# Side-chain replacements in an antibody Fv against a Yop/YscD-like protein

The target is a type III secretion system inner membrane Yop/YscD-like protein from Solirubrobacter.

Target sequence: MDAADRALRRLRDAYGAGQVSTATLEVRTALALSGRAEDAVWDLPRWRVLRREPVRALVLGTFEWPLDERGRWTIGRSSACEIALLDDTVSRRHAEIAVRAGICLVRDLGSCNGTRLNGRHVTRARLRRGDVLELGEAELRVR

Starting Fv, with heavy (HC) and light (LC) chains each numbered sequentially: VH: QVQLVESGPGRVKPSQTLSLTCTVSGDSISKEGYNWNWIRQPAGKELEWIGRIYIYGYTEYNPSLKSRVTISVDRSKNEFSLTLNSVTAADTAVYFCGRLYEDYNKEYWGQGTLVTVSS VL: AIQMTQSPSTLSASVGDRVTITCRASQDIYFWLAWYQQKPGKAPKLLIYDADKLPSGVPTRFSGSGSGTEFTLTISSLQPDDFASYYCQQQGDLFTFGRGTKVEIK

This is the structural model for those sequences.
């Protein structure tokens, strides 16, 4: 694999991660194909050490619930939940968030209306920053 | 006290449909916080998870059985059911139904029912 | 589908022995692994959930450890009631049982 191919791969990965714009991608791709591979990627992060930024909070409208680096939080309509929501479509104990070793996980606790992650029904999933988590009709953004 | 009891035919002919019902007593099947499972075990072999259903109707099935299996709930009868189409001798097993608590407090399982697939 | 490799398939042990059973998942399942005990003719019984948590009523000689793709069930001092088959079950993406470990006398 030559230098141009390596540069194009790095550009594709950076674009997929939102680190370069479409316009920048076009300019840098032309540089890589013209034999100027290092000029195309000199300021890009090294993608072989891929690190996702940790989840810091769940957000609903103006409300924000910080998540510690380790812990468990029940989400539901019940005031006994660590994250209490007022939406009637949310079950009393709807879902659980767990953070262990920097990984944020969600599981549905047998809710009446289900849990969706980025539009897809889930029962258990890893959460990443930027995800949209729906408990019934309540829409939480993951930060 | 919660009890789950499997019922259905003990023998099913090859190519026919196996239908089992799990009758729940002592608690409501409509109660949130649970999911409703079917597993099976051929004689002398491993446990196999068949699938589960949630109260809101969402189902998950073992991919190896997905094309032939349906799990459903009858809230008015406090039951949930398993349908397995186009059975073969490989479907001969003891079938168990179970209520699993998502918070892992306590699981309830039926005693199991043997279904034999033979001519 | 996530495949589970459970070992050993059969284990001979004496009362009082420390017994260790392992499971490997074909992909990361975080901590979503359960251990079940099954005696002949009976439904399985939950021993460990979330890799290392004991349900109420399970004896403390049972313990679980691991995360990601490698998991271990340990029985610290085997009792007569512990001669049974043991199954891991991944719960990260659908459910998959391991092939089981039969724990036998001697």
């Amino acid at each position: 694999m030559d230098a141009a191919d390596r540069a194009l791969r790095r550009l594709r990965d950076a674009y997929g991660a939102g680190q370069v714009s479409t316009a920048t991608l076009e300019v840098r791709t032309a540089l890589a194909l013209s034999g100027r591979a290092e000029d195309a990627v000199w300021d890009l992060p090294r993608w072989r050490v891929l690190r996702r930024e940790p989840v810091r909070a769940l957000v609903l409208g103006t409300f924000e619930w910080p998540l510690d680096e380790r812990g468990r939080w029940t989400i539901g309509r019940s005031s006994a939940c660590e994250i209490a929501l007022l939406d009637d479509t949310v079950s009393r104990r709807h879902a659980e968030i767990a953070v262990r070793a920097g990984i944020c996980l969600v599981r549905d606790l047998g809710s009446c209306n289900g849990t969706r992650l980025n539009g897809r029904h889930v029962t258990r999933a890893r959460l990443r920053r930027g995800d949209v988590l729906e408990l019934g009709e309540a829409e939480l953004r993951v930060r | 006290q919660v009890q789950l009891v499997e019922s259905g035919p003990g023998r099913v002919k090859p190519s026919q449909t196996l239908s089992l019902t799990c009758t729940v007593s002592g608690d409501s099947i409509s109660k949130e916080g649970y999911n409703w499972n079917w597993i099976r075990q051929p004689a002398g072999k491993e446990l196999e998870w068949i699938g589960r259903i949630y109260i809101y109707g969402y189902t998950e099935y073992n991919p190896s059985l997905k094309s032939r299996v349906t799990i459903s709930v009858d809230r008015s009868k406090n039951e949930f059911s398993l349908t397995l189409n186009s059975v073969t001798a490989a479907d001969t097993a003891v079938y168990f139904c179970g209520r699993l608590y998502e918070d892992y407090n306590k699981e309830y399982w039926g005693q199991g029912t043997l279904v034999t697939v033979s001519s | 589908a996530i495949q589970m490799t459970q070992s050993p398939s059969t284990l001979s042990a004496s009362v009082g022995d420390r017994v260790t059973i392992t499971c490997r998942a074909s992909q990361d399942i975080y901590f979503w692994l359960a251990w079940y005990q099954q005696k002949p003719g009976k439904a399985p019984k939950l021993l460990i959930y979330d890799a290392d948590k004991l349900p109420s009523g399970v004896p403390t000689r049972f313990s679980g450890s691991g995360s990601g793709t490698e998991f271990t069930l340990t029985i610290s001092s085997l009792q007569p009631d512990d001669f049974a088959s043991y199954y891991c079950q991944q719960q990260g993406d659908l459910f998959t049982f391991g092939r089981g470990t039969k724990v036998e006398i001697k």

All structures and binding effects described here are computed predictions, not measurements.

1. With HC I55->V and LC D50->G, predicted binding moves downward relative to the starting design. LC D50 forms salt bridges with target R72 and R107, whereas glycine has no charge to offer and only grazes target R100. HC position 55 stays at the fringe with either side chain. HC E102 picks up target R107, but HC Y56 loses target N113. Removing an acid from an arginine-rich surface is the likelier cost, and the starting Fv remains the working design.

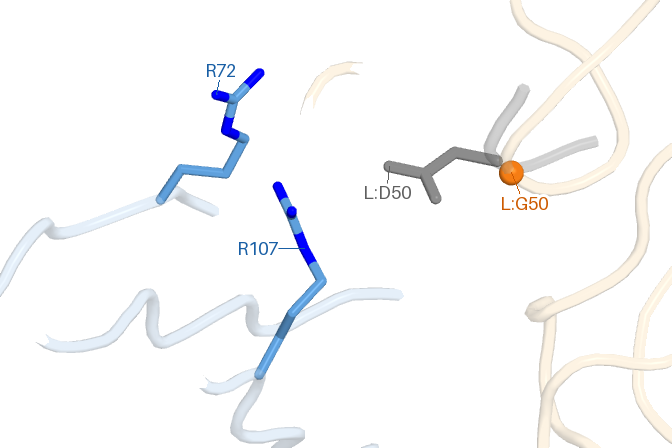
LC D50->G beside target R72 and R107, with the old side chain in gray, the new one in orange and target residues in blue. Only one of the repeated predictions is pictured each time, with dashes for its possible hydrogen bonds; only those that persist from model to model count as bonds in the text.

2. The HC Y56->W and LC F31->D replacements hurt modelled binding. HC Y56 lies against the target loop C112, N113 and G114 and also reaches H121; tryptophan keeps the loop and adds S111 but gives up H121. LC F31 rests on target L105, a hydrophobic contact that the short, charged aspartate abandons for a faint approach to target R72. The hydrogen bond from HC Y104 to target R124 also disappears. Either replacement could be responsible.

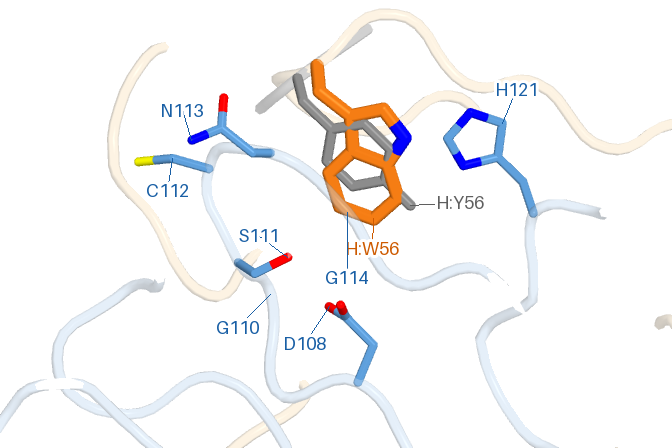
HC Y56->W with target D108, G110, S111, C112, N113, G114 and H121.

3. With HC Y34->M and HC Y54->D, the predicted complex seems more loosely bound. HC Y34 is marginal, and methionine makes no lasting contact. The ring of HC Y54 covers target G110 and T123, while aspartate only brushes S111. Nearby, HC R52 loses its hydrogen bond to target T123, and HC E32 and Y56 each lose some packing on the target loop. New backbone hydrogen bonds to target R100 and R107 apparently do not make up for this.

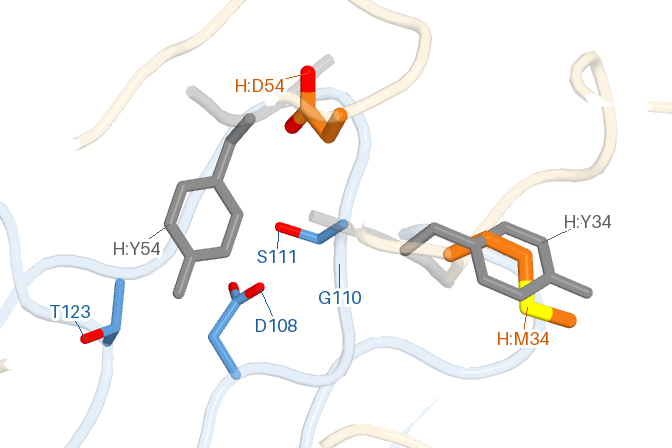
HC Y54->D and HC Y34->M with target D108, G110, S111 and T123.

4. The mutant carrying HC E32->D and HC Y104->P is probably a worse binder, according to the model. The shorter acid at HC 32 still touches target C112 but no longer hydrogen-bonds to S91. Proline cannot reproduce the hydrogen bond from HC Y104 to target R124, and it may also constrain the backbone of CDR-H3. That loop's contacts shift, with HC Y101 engaging target R107 and R124 and HC E102 losing its salt bridge to R124.

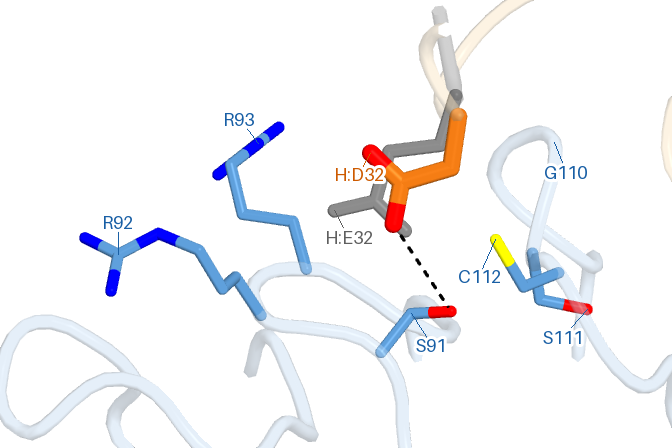
HC E32->D with target S91, R92, R93, G110, S111 and C112.

5. If the working design receives HC Y54->R and LC F31->Y, it is expected to bind less strongly. Each new side chain gains something locally: HC R54 forms a salt bridge with target D108, and LC Y31 adds target R100 to its contact with L105. However, the ring's packing on target G110 and T123 is gone, HC R52 releases T123, and HC Y56 loses N113 and G114. The new ion pair may come at the expense of the wider CDR-H2 fit.

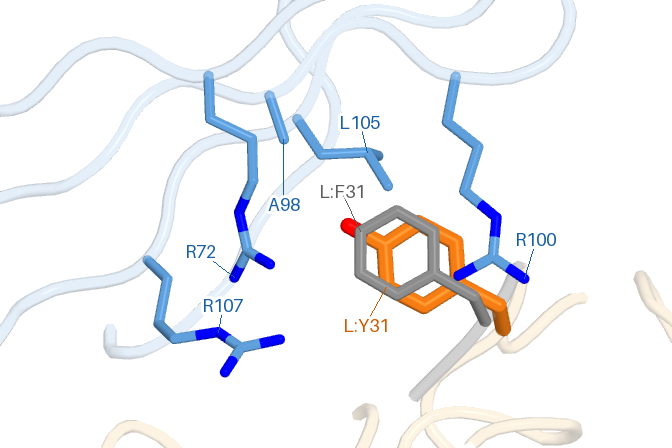
LC F31->Y with target R72, A98, R100, L105 and R107.

6. Per the model, binding after HC R52->K and HC Y54->R goes down. Lysine scarcely reaches target T123, to which HC R52 donates a hydrogen bond. HC R54 is well engaged, pairing with target D108, lying against G110 and bonding to the S111 backbone. Yet HC Y56 again loses target N113 and G114. Since this recurs with a different accompanying replacement, arginine at HC 54 appears to disturb its aromatic neighbor.

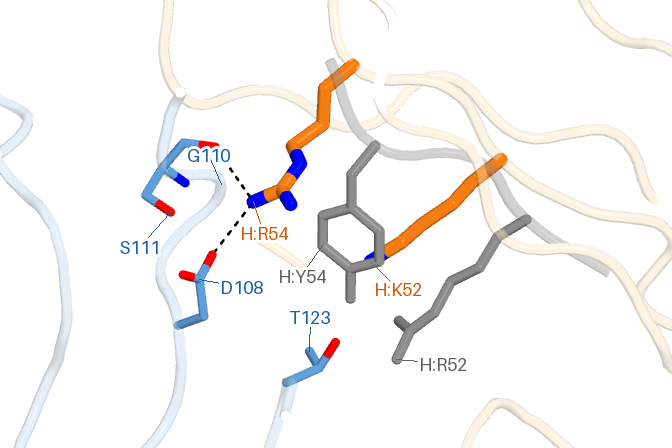
HC Y54->R and HC R52->K with target D108, G110, S111 and T123.

7. The combination of HC E32->D and LC F31->L is predicted to weaken binding. This time aspartate preserves both the hydrogen bond to target S91 and the packing on C112. Leucine retains target L105 and also touches R100. The contacts do not explain the decline.

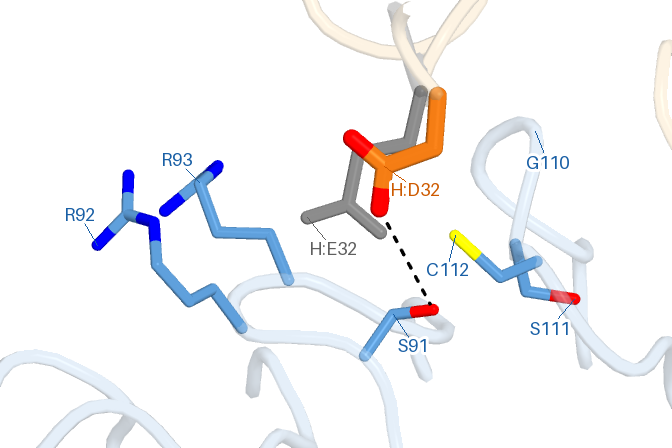
HC E32->D with target S91, R92, R93, G110, S111 and C112.

8. With HC Y54->R and HC E102->G, the modelled complex seems far more loosely bound. HC R54 once more pairs with target D108 while HC Y56 loses N113 and G114. Glycine at HC 102 removes both the packing on target L109 and the salt bridge to R124, and HC E32 loses its bond to target S91. The drop exceeds those of the other HC Y54->R mutants, which suggests that HC E102 matters, although their second replacements differ.

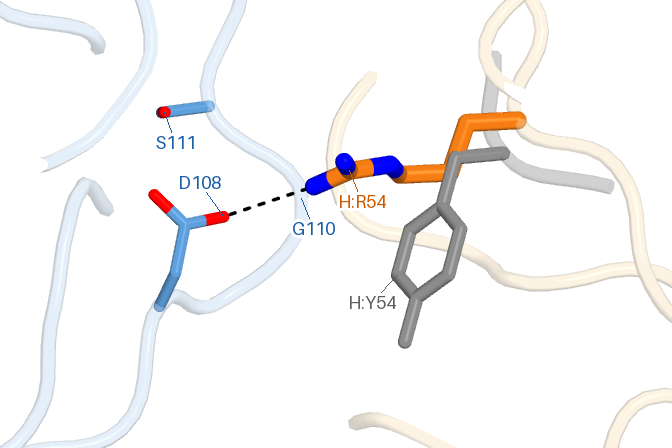
HC Y54->R with target D108, G110 and S111, the old binder laid onto the new pose.

9. The model marks HC Y54->F with HC D103->E as probably a better binder. Phenylalanine keeps a ring on target T123, though contact with G110 lapses. HC D103 hardly reaches target R93; glutamate, one methylene longer, forms a salt bridge with it and packs against both R93 and L109. Target R107 exchanges LC D50 for HC E102 as its partner, and HC Y104 lets go of target R124. The longer acid is a plausible source of the gain, but neither replacement is tested alone. Both are carried into the new working design.

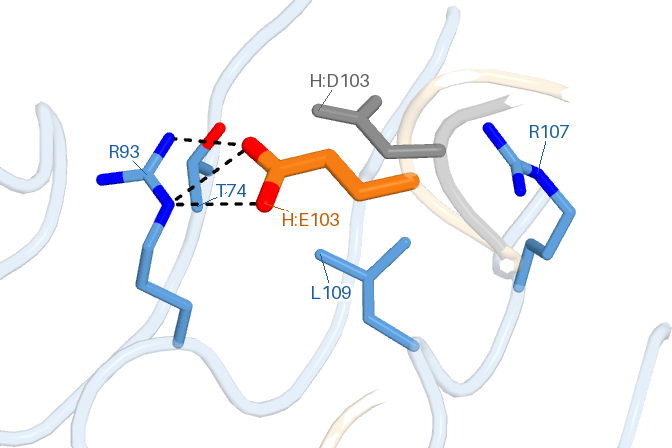
HC D103->E with target T74, R93, R107 and L109.

10. If this design is given HC Y58->G and LC G92->L, it is expected to bind about as strongly as before. Glycine removes the packing of HC Y58 on target H121 and T123, and HC E60 loses its hydrogen bond to T123. On the other chain, leucine packs against target R124, which LC G92 only skims, and LC Q91 gains a backbone hydrogen bond to the same arginine. The gains and losses may cancel. Neither replacement is kept.

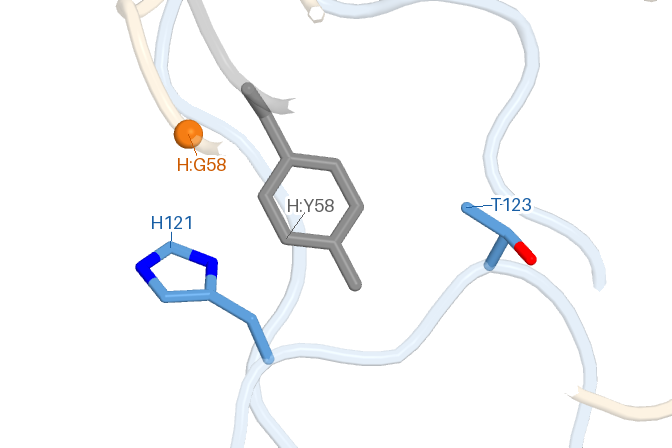
HC Y58->G with target H121 and T123.

11. After HC Y58->L and LC F31->L, computed binding falls relative to the working design. HC L58 holds target H121 but not T123, and the HC E60 hydrogen bond to T123 is lost again. LC F31 now spans target R100 and L105, whereas leucine contacts only L105. Removing the HC 58 ring entirely is tolerated in mutant 10, so the deficit here may reflect LC F31->L, the absence of compensation from LC L92, or both.

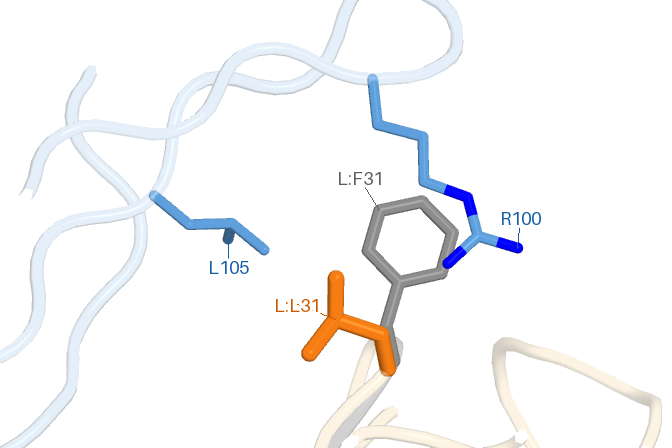
LC F31->L with target R100 and L105.

12. The HC Y56->R and LC Q91->Y replacements severely hurt predicted binding. In the working design, HC Y56 packs along target S111 to G114 and hydrogen-bonds to H121, while LC Q91 both bonds to and rests against target R124. The mutant cannot be placed reliably on the target, so its contacts are unknown. A flexible cation may substitute poorly for the ring, and a bulky tyrosine may crowd target R124.

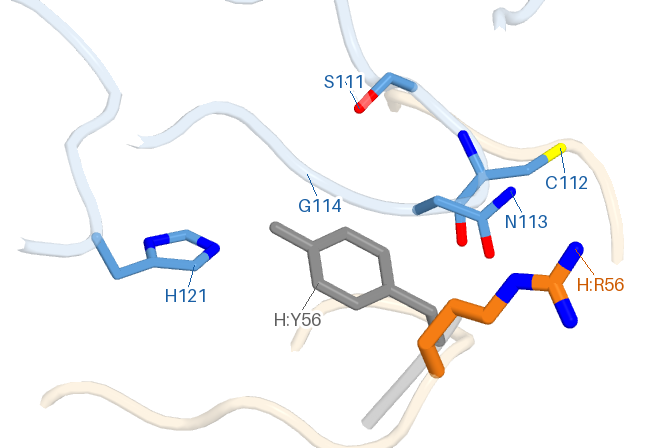
HC Y56->R with target S111, C112, N113, G114 and H121, the mutant laid onto the earlier design's pose.

13. With HC G33->N and LC W32->P, the complex seems much more loosely bound in the prediction. HC G33 makes a backbone-to-backbone hydrogen bond with target G110, a close approach that may leave little room for a side chain. LC W32 covers target L105, R124 and A125, a surface too broad for proline. Again no dependable binding geometry emerges, and the two effects cannot be separated.

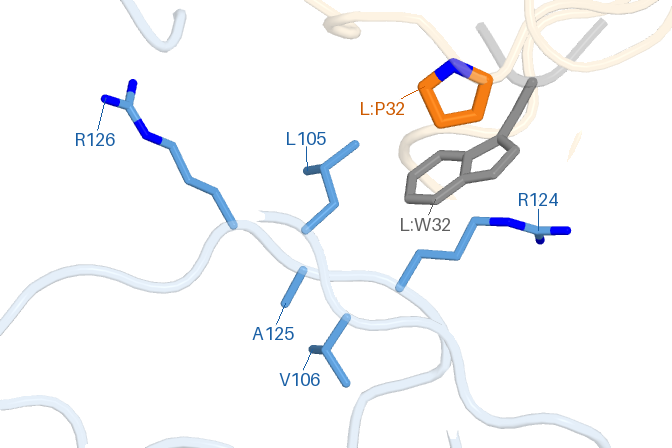
LC W32->P with target L105, V106, R124, A125 and R126.

14. The mutant with HC G33->I and HC N105->D is predicted to be a much worse binder. Isoleucine loses the backbone hydrogen bond to target G110 and only grazes L109. HC E102 releases target R107 and L109, and HC Y56 loses G114. HC N105 has just a faint contact with target R107, and aspartate has no persistent one. Both mutants that add a side chain at HC 33 fare very poorly, consistent with a need for glycine there.

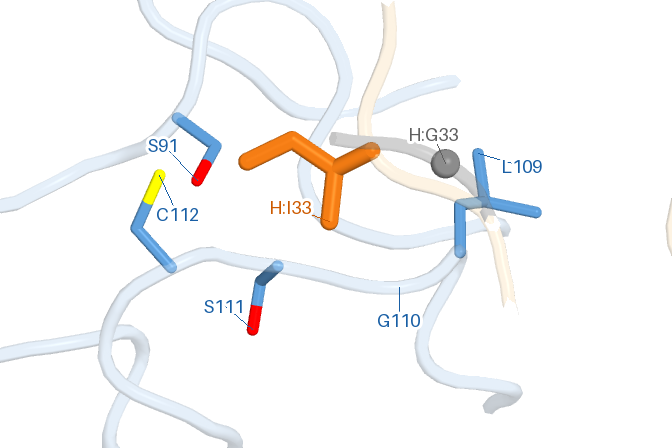
HC G33->I with target S91, L109, G110, S111 and C112.

15. If the working design takes HC N35->T and HC L100->I, it is expected to bind more strongly. Neither position has a stable contact with the target before or after. HC F54 gains packing on target G110, while HC E102 gives up its salt bridge to R124. These contacts do not readily explain the gain, which may come from the two beta-branched residues adjusting how the binding loops are supported. Both are carried forward.

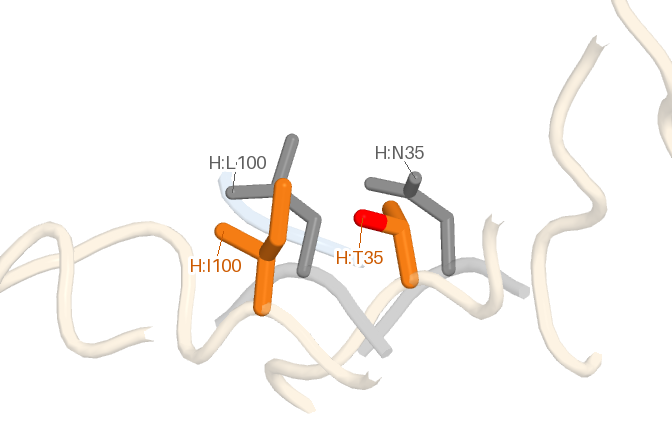
HC N35->T and HC L100->I, with no target residue close enough to be drawn.

16. Per the model, LC F31->E and LC W32->F move binding downward. LC F31 packs on target A98, R100 and L105; glutamate keeps L105 and forms salt bridges with R72 and R100. The smaller ring at LC 32 retains target L105 and R124 but loses V106 and A125. HC E102 regains target R124, while HC E32 loses its bond to S91 and HC Y58 and E60 both release T123. Added charge pairing apparently does not offset the reduced packing and lost hydrogen bonds, and the mutant is not kept.

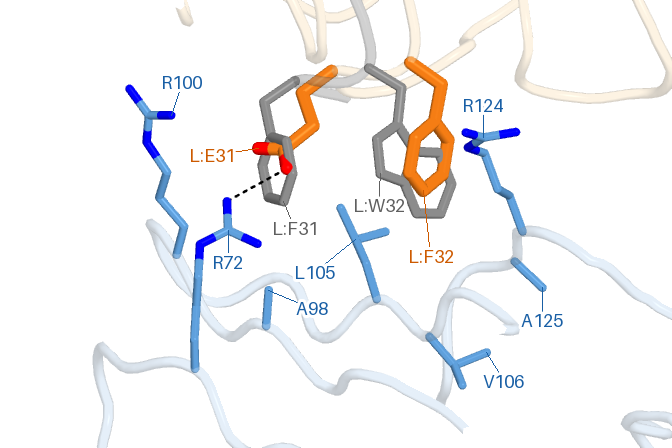
LC W32->F and LC F31->E with target R72, A98, R100, L105, V106, R124 and A125.

The best design overall is mutant 15, which carries HC N35->T, Y54->F, L100->I and D103->E with an unchanged LC. It has a confidently modelled interface and is predicted to bind better than the starting Fv.

Final sequence: VH: QVQLVESGPGRVKPSQTLSLTCTVSGDSISKEGYTWNWIRQPAGKELEWIGRIFIYGYTEYNPSLKSRVTISVDRSKNEFSLTLNSVTAADTAVYFCGRIYEEYNKEYWGQGTLVTVSS VL: AIQMTQSPSTLSASVGDRVTITCRASQDIYFWLAWYQQKPGKAPKLLIYDADKLPSGVPTRFSGSGSGTEFTLTISSLQPDDFASYYCQQQGDLFTFGRGTKVEIK

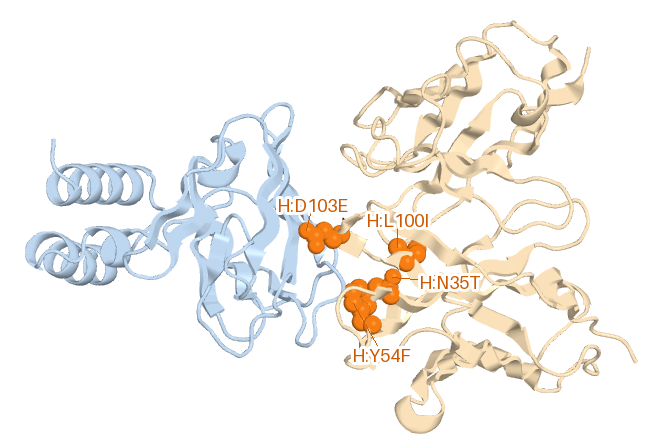
The whole final complex, with the target in pale blue, the binder in pale orange and side chains that differ from the start as orange spheres.

The predictions favor a binder that meets this target's arginines with acids and covers the surfaces between them with aromatic rings. Because the replacements come in pairs, individual preferences remain inferences. HC E103 reaches target R93, HC E102 pairs with R107, and both pack on L109. LC D50 and D52 pair with target R72 and R100, and LC Q91 hydrogen-bonds to R124. LC Y30, F31 and W32 cover the strand surface around target L105. HC F54, Y56 and Y58 cover the G110 to G114 loop, H121 and T123, supported by hydrogen bonds from HC R52 and E60 to T123 and from HC E32 to S91. Glycine at HC 33 allows the backbone to meet target G110, and threonine at HC 35 with isoleucine at HC 100 is favored behind the interface.

The predictions argue against a side chain at HC 33, a charged residue at HC 54, removing the acid at HC 102 or LC 50, and replacing HC Y56, LC F31 or LC W32. HC Y58 appears more negotiable when LC L92 adds packing on target R124. Salt bridges look most useful when they add to existing packing, as at HC 103, and are disfavored when they take the place of a well-seated ring.